# Reading the interface between a minibinder and Rrp41

A methionine juts from a strand of Rrp41, offering a binder both a backbone to pair with and a greasy side chain to cover. Our target is this exosome complex exonuclease from a Euryarchaeota archaeon, and our binder has 73 residues. Every structure and outcome here is a model's prediction, untested by experiment.

The target sequence: MGYGDYQCMDENGIREDGRKADEMRPVEIECGVVPVADGSAYIKWGKNEAIAAVYGPMEAHPRKIQRQDRAILDVRYNMAPFSTSDRIRPGFNRRSREISKVTRDALESVVDLELYPRSKIRVEIEIICAEAGTRCCGITAASVALADAGIPMSDMVVSVAAGKCNGIVLMDLNKPEDNYGEADLPMGILPMTDELVFLQMDGDLSMEEFQLAWDYNVKAAHEVHAIMVEALQKRYGGES

The starting binder: MEKSIVDEDSDIEVDIEDGTIRVSGSIMLYKDSDGNYVMEDANGNELEVKAAKVTADMFPEILAEFVKVLLEQ

A model of the two together, with the target as the first chain:
């Protein structure tokens, strides 16, 4: 049965949370929030909140994981027990592990790992408050935390998720739109080149709708990237 | 060109005439650690994508190739 009584957009083109179809939820980023970490970031993205903390480079142990020619990234993604009122479902955890693998690979693609042979860089991502798009939130925080740690990077990884609900393509899905919608299209994007590093799709999109959702994701990635840069500039621009 | 390509096991459908892409159960497209694009479904079936870059208009052809590989197993 379609849940045809959920309406994501009113007669004036305004979504339940007050946005137009092509608008992001509010995103706020602050770096340097974990004093014991080498770099860190706090992010609020709609109702999502996350912290990422970076430790290293440090000597990689045990020796069997060492790469003689580069560092490794040790990425841990966790949702705090209080981050959601719902019990975590087993299928959800399997998808989260698959996405975390792709997230690590994406972050490794932008970090100059060859600068740190026989080393590891530990990235801890903690979701404090979960809504839709915890992956987007966590990846963005991790990218900022790596930069805050002074780790050289060729780009940043930004993840954003457009989709479709009630036949309307929407930028940056909220929770009801994700739950009741016809499609989602989470993407990981390198904003300097618009290069795709990962994409996940579920649902129904025409080619025209797919192109629009992709374009919304690229636009959204640039908007988020600007906020990430501003947060780093605020910390390192010499103001106090 | 065929009207649509459907794999019932992964619930993937590409309808070329209607231009519809349907995926149930999730499909991933990602760049691996060697710099190659890989398409993978929830069951771990994989297709290496021969492209230096991927754009939106390439996605239906990649999906169609993926479904053909699944059907030929």
């Amino acid at each position: 049965m379609g849940y045809g009584d959920y309406q994501c957009m009113d007669e004036n083109g305004i979504r339940e949370d007050g946005r137009k179809a092509d608008e992001m939820r509010p995103v706020e980023i602050e770096c340097g929030v974990v004093p014991v970490a080498d770099g860190s970031a706090y992010i609020k993205w709609g109702k999502n909140e996350a912290i990422a903390a970076v430790y290293g480079p440090m000597e990689a142990h045990p020796r069997k994981i060492q790469r003689q020619d580069r560092a490794i990234l040790d990425v841990r993604y966790n949702m705090a027990p209080f981050s959601t009122s719902d019990r975590i479902r087993p299928g959800f955890n399997r998808r989260s592990r698959e996405i975390s693998k792709v997230t690590r690979d994406a972050l490794e693609s932008v970090v100059d790992l060859e600068l740190y042979p026989r080393s590891k860089i530990r990235v801890e991502i903690e979701i404090i408050c979960a809504e839709a798009g915890t992956r987007c939130c966590g990846i963005t925080a991790a990218s900022v935390a790596l930069a805050d740690a002074g780790i050289p990077m060729s780009d940043m990884v930004v993840s954003v998720a457009a989709g479709k609900c009630n036949g309307i393509v929407l930028m940056d899905l909220n929770k009801p739109e994700d739950n009741y919608g016809e499609a989602d299209l989470p993407m990981g994007i390198l904003p300097m080149t618009d290069e795709l590093v990962f994409l996940q799709m579920d649902g129904d999109l025409s080619m025209e709708e797919f192109q629009l959702a992709w374009d919304y994701n690229v636009k959204a990635a640039h908007e988020v990237h600007a906020i990430m840069v501003e947060a780093l500039q605020k910390r390192y621009g010499g103001e106090s | 060109m065929e009207k649509s390509i459907v794999d019932e096991d992964s619930d993937i459908e590409v309808d070329i005439e209607d231009g519809t892409i349907r995926v149930s159960g999730s499909i991933m497209l990602y760049k691996d650690s060697d710099g190659n694009y890989v398409m993978e479904d929830a069951n771990g079936n994989e297709l290496e994508v021969k492209a230096a870059k991927v754009t939106a208009d390439m996605f239906p052809e990649i999906l169609a190739e993926f479904v053909k590989v699944l059907l030929e197993q």

That methionine is the target's M201. Binder strands 3 and 4 make backbone hydrogen bonds along the target from V197 to M207, while the binder's helix covers nearby hydrophobic side chains. Below, residues numbered above 73 are the target's, and the rest are the binder's. Each variant is made from the template, the best design so far.

## The hydrophobic flank and its polar neighbours

Binder V54 rests on target L196, and P60 on M207. Can you tell me whether V54->E with P60->L binds less or more avidly than the template? Far less avidly, by prediction, and no reliable binding position emerges. A charge beside leucine may be costly, though either mutation could be responsible.

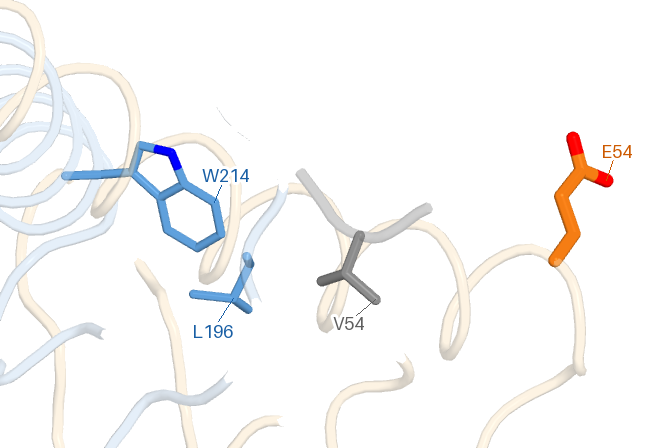
V54->E is laid onto the template's pose near target L196 and W214, with the old side chain gray, the new one orange and the target's residues blue. These views use one predicted model apiece and draw its polar contacts as dashes; a bond that most other predictions lack is treated as absent in the text.

Binder R22 forms a salt bridge with target D204, and Y37 hydrogen-bonds to the backbone of L196. Is R22->F with Y37->N likely to harm binding? Yes, the predicted harm is severe, leaving the binder's placement uncertain. Phenylalanine may suit an acidic neighbour poorly, and asparagine may be too small to replace a ring.

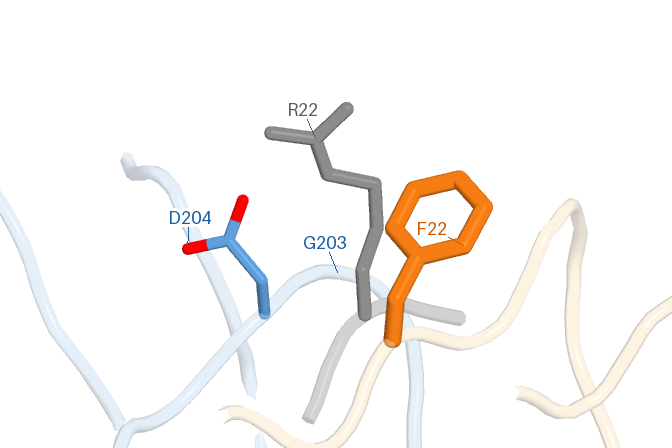
R22->F is shown beside target G203 and D204.

Binder S26 hydrogen-bonds to target Q200, while T55 only grazes W214. Would you expect S26->Q with T55->V to loosen the hold? Yes, the modelled hold loosens greatly, with no convincing arrangement left. Perhaps glutamine is too long for serine's bond, or the loop at 55 misses its hydroxyl.

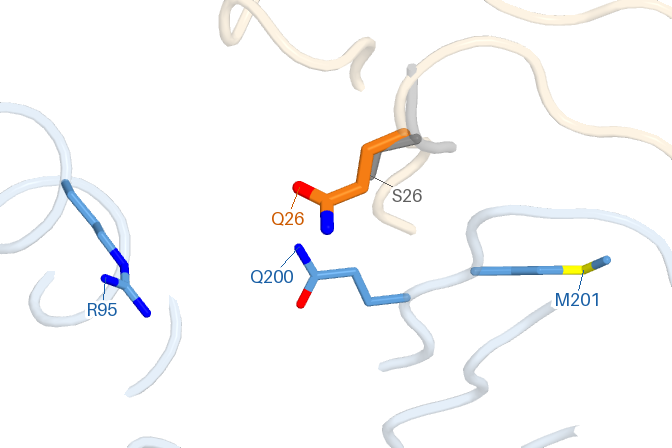
S26->Q appears with target R95, Q200 and M201.

## The paired strands

Binder I27 meets target M201 through both backbone and side chain, and P60 touches M207. Does I27->M with P60->R bind less or more avidly? Much less avidly, the model predicts. Both positions keep their partners, but the binder shifts. G19 loses its backbone bond to M207, I21 trades its bond with L205 for one with M207, and R22 approaches the like-charged K164. This suggests that strand 3 slips out of register.

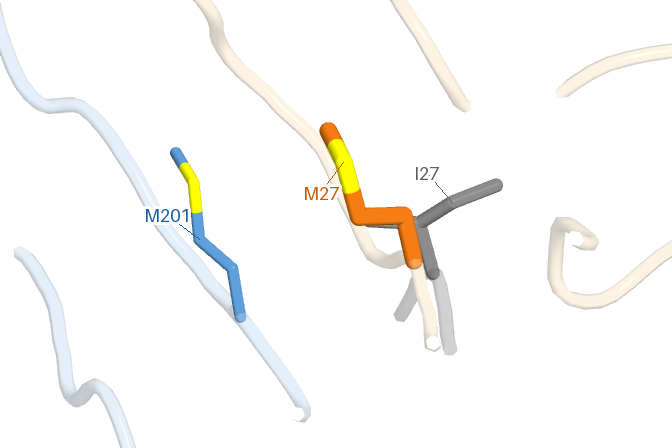
I27->M is drawn against target M201.

Binder L29 pairs with the backbone of target L199, and Y30 lies against F198. Is L29->E with Y30->N likely to be harmful? Yes, very harmful in the prediction, which finds no dependable fit. Both new residues favour strands less than the old ones, so the pairing may suffer.

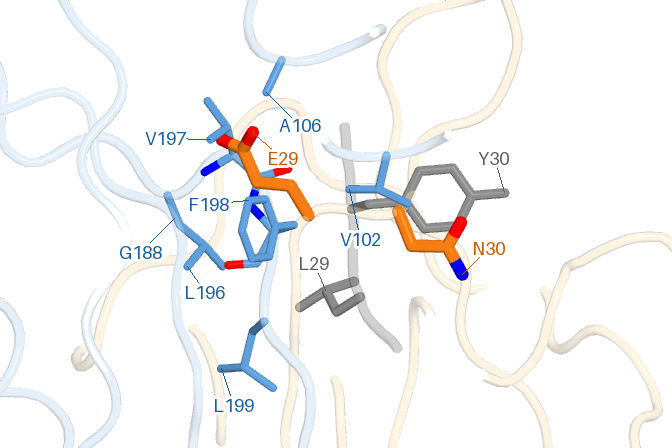
L29->E and Y30->N are laid onto the template's pose near target V102, F198 and L199.

Binder V23 touches target M201 and D202 and bonds to the backbone of G203, while A42 has no lasting contact. Would V23->Q with A42->K loosen the hold? Yes, the computed hold weakens sharply, and the binder has no clear seat. A polar amide beside M201 is a plausible cause, though lysine may contribute.

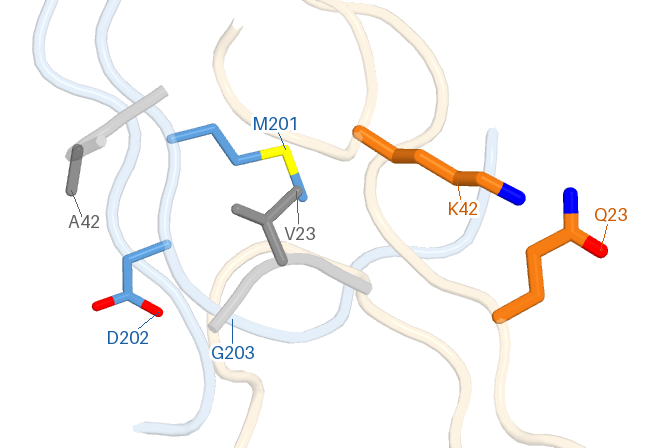
V23->Q and A42->K are overlaid on the template's pose, with target M201, D202 and G203.

Return to binder R22, beside target D204, and L29, paired with L199. Does R22->K with L29->T bind less or more avidly? Far less avidly, we predict, with no trustworthy placement. Lysine keeps the charge and threonine suits strands, so arginine's shape or leucine's hydrophobic bulk may matter.

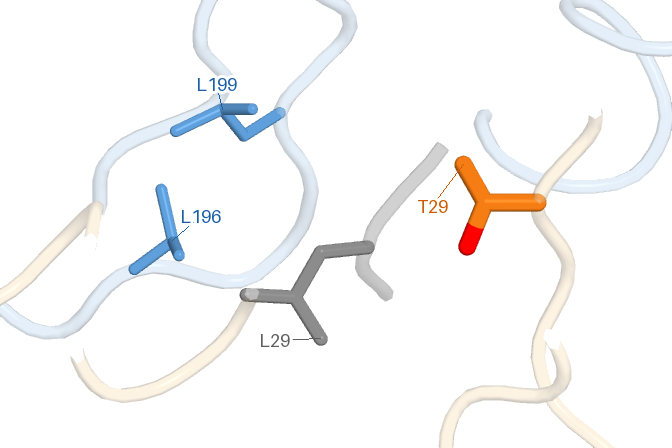
L29->T is superimposed on the template's pose near target L196 and L199.

Binder K31 makes a salt bridge with target E195 and a backbone bond with V197, next to Y37's bond with L196. Is K31->L with Y37->R likely to hurt? Yes, predicted binding suffers badly, and the geometry becomes uncertain. Changing a charged residue and an aromatic one together may unsettle this end of the pairing.

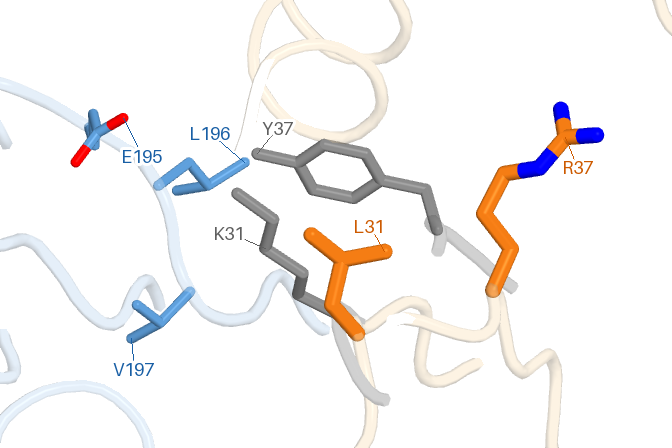
K31->L and Y37->R are shown with target E195, L196 and V197.

Consider again R22 on target D204, and T55 at the fringe of W214. Would you expect R22->Q with T55->V to loosen the hold? Yes, it loosens drastically in the model, and no credible complex forms. Losing arginine may explain this, but T55->V has now appeared in two failures and cannot be excused.

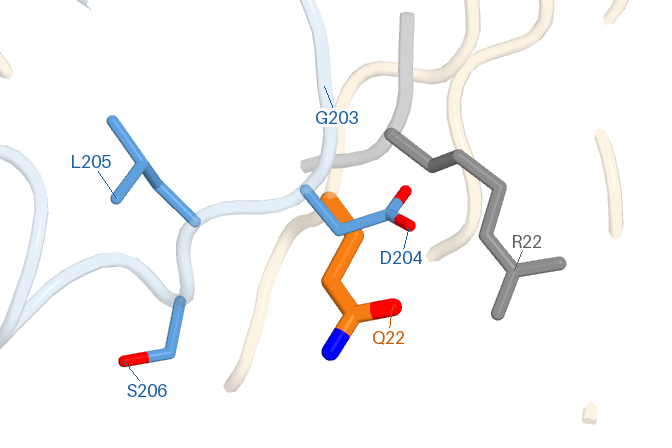
R22->Q appears beside target G203, D204, L205 and S206.

Binder S26 bonds to target Q200, while F59 nestles against L199 and F210. Will S26->V with F59->T bind less or more avidly? Much less avidly, by computation, with its position unresolved. Valine lacks serine's hydroxyl and threonine cannot fill a ring's space, so either loss might suffice.

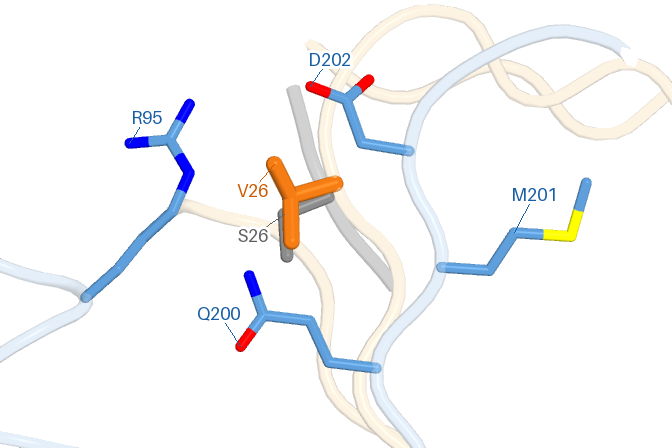
S26->V is drawn among target R95, Q200, M201 and D202.

## Around F198 and F210

Binder I21 contacts target M201, M207 and F210, and Y30 leans on F198. Is I21->L with Y30->R likely to harm binding? No, it is predicted to help, and this variant becomes the template. L21 keeps M207, F210 and the backbone bond to L205 but leaves M201, while V23 loses touch with D202. R30 still covers F198 and adds a salt bridge to D105, despite the positive K101 nearby. Arginine's long stem and charged tip plausibly suit this mixed surface, although leucine may share the credit.

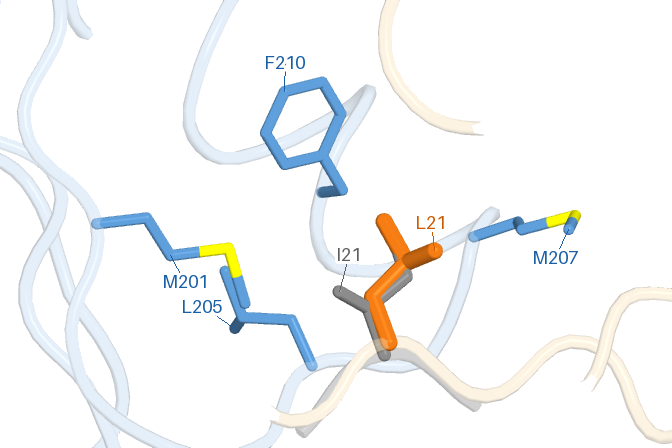
I21->L is shown with target M201, L205, M207 and F210.

In this template, L29 still pairs with target L199, and Y37 both touches and hydrogen-bonds to L196. Would L29->E with Y37->F loosen the hold? Yes, the predicted hold is far weaker, with no well-defined fit. Glutamate at 29 features in a second failure, making it the likelier cause, though it is never tried alone.

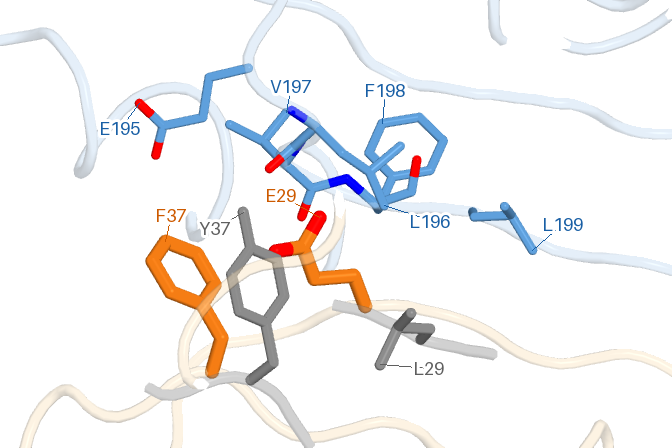
L29->E and Y37->F are laid onto the template's pose along target E195 through L199.

Binder Y37 sits on target L196, and A56 against F210 and W214. Does Y37->W with A56->K bind less or more avidly? About equally avidly, by prediction, so the template stays. W37 touches L196 and V197 without tyrosine's hydrogen bond, and K56 lies along Q211 and W214 and forms a salt bridge with D215. Binder D57 gains a bond to Q211, while K31 loses its bridge to E195. Gains and losses may cancel.

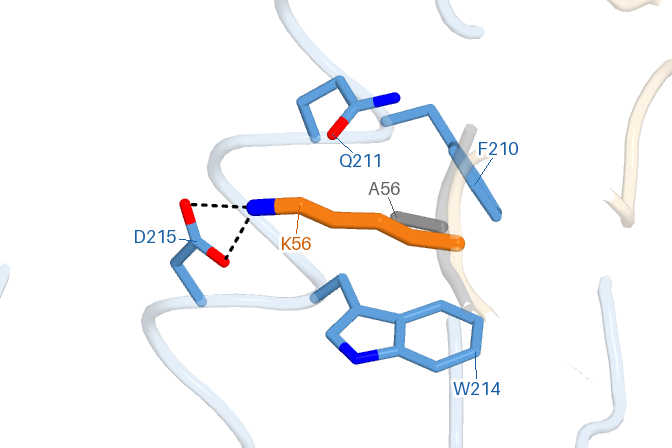
A56->K appears with target F210, Q211, W214 and D215.

## Around D202, M207 and L196

Binder D7 makes no regular contact with the target, and S24 just brushes D202. Is D7->A with S24->E likely to be harmful? No, the model finds it beneficial, and both mutations enter the template. A7 still has no steady partner and E24 remains marginal, though I27 regains contact with M201. The mutated residues' own contacts do not explain the gain.

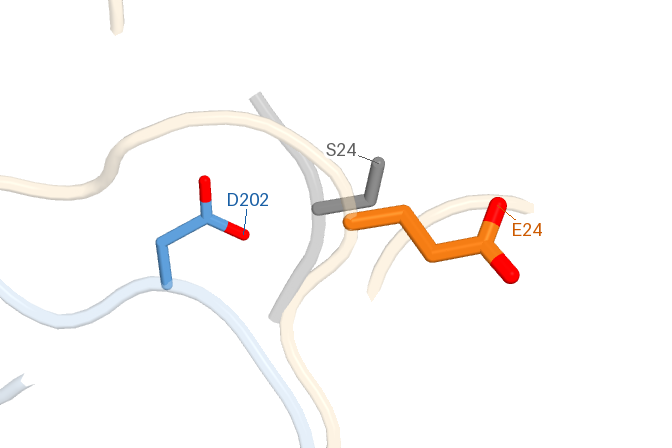
S24->E is drawn beside target D202.

Binder L21 lies against target M207 and F210, and V54 against L196. Would you expect L21->I with V54->I to loosen the hold? Yes, the computed hold loosens, so the template stands. I54 keeps L196, while I21 exchanges M207 for M201 and I27 loses its packing against M201. R22 recovers a salt bridge to D204 that the template lacks, apparently without compensating. Leucine may fit better at 21, but the change at 54 clouds that inference.

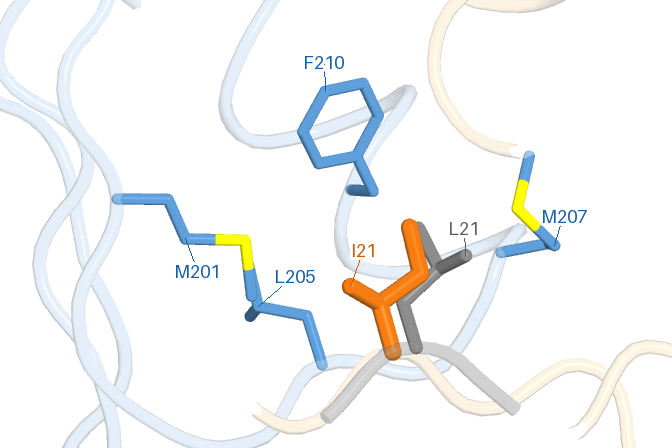
L21->I is shown among target M201, L205, M207 and F210.

Binder Y37 bonds to target L196, and P60 meets M207. Does Y37->W with P60->A bind less or more avidly? About equally avidly in the model, and neither mutation is kept. A60 still reaches M207, and W37 covers L196 and V197, while K31 loses its bridge to E195 and its packing against V197. The larger ring may make up for what lysine gives up.

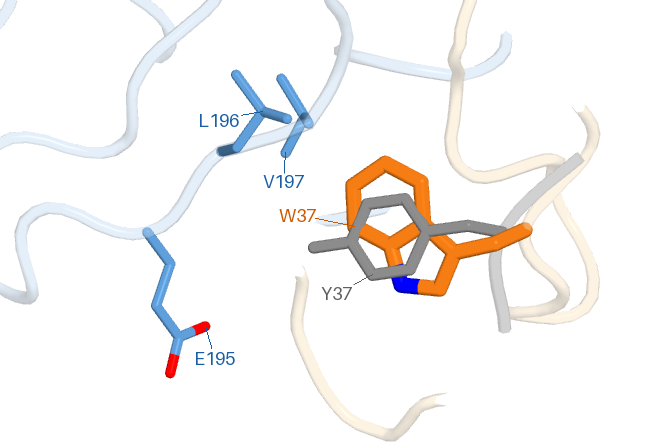
Y37->W appears beside target E195, L196 and V197.

## The whole interface

The best design carries D7->A, I21->L, S24->E and Y30->R. It is predicted to bind better than the start, through a confidently modelled interface.

Its sequence: MEKSIVAEDSDIEVDIEDGTLRVEGSIMLRKDSDGNYVMEDANGNELEVKAAKVTADMFPEILAEFVKVLLEQ

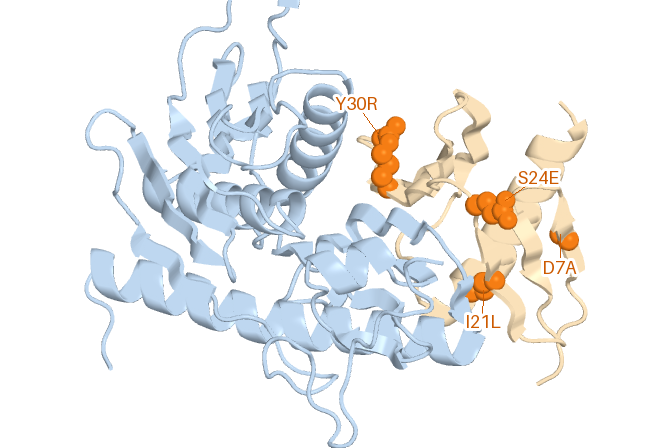
The final complex shows the target in pale blue and the binder in pale orange, with side chains that differ from the start as orange spheres.

So what does this target want? The predictions favour strands held in register, with binder G19, L21, V23, I27, L29 and K31 bonding to the target's backbone from M207 back to V197. They favour hydrophobic side chains at 21, 23, 27 and 59 to cover target M201, M207 and F210. Leucine at 21 does well together with arginine at 30, which spans target F198 and D105.

Around that core, the predictions favour keeping arginine at 22, a small hydrogen-bonding residue at 26 and a large aromatic at 37. Alanine is tolerated at 60 and lysine at 56, each alongside W37, but an added salt bridge is no guarantee of improvement.

They disfavour variants that put polar or charged residues at 23, 29, 54 or 59, or long side chains at 60. Because the mutations all come in pairs, each of these single-position preferences remains an inference.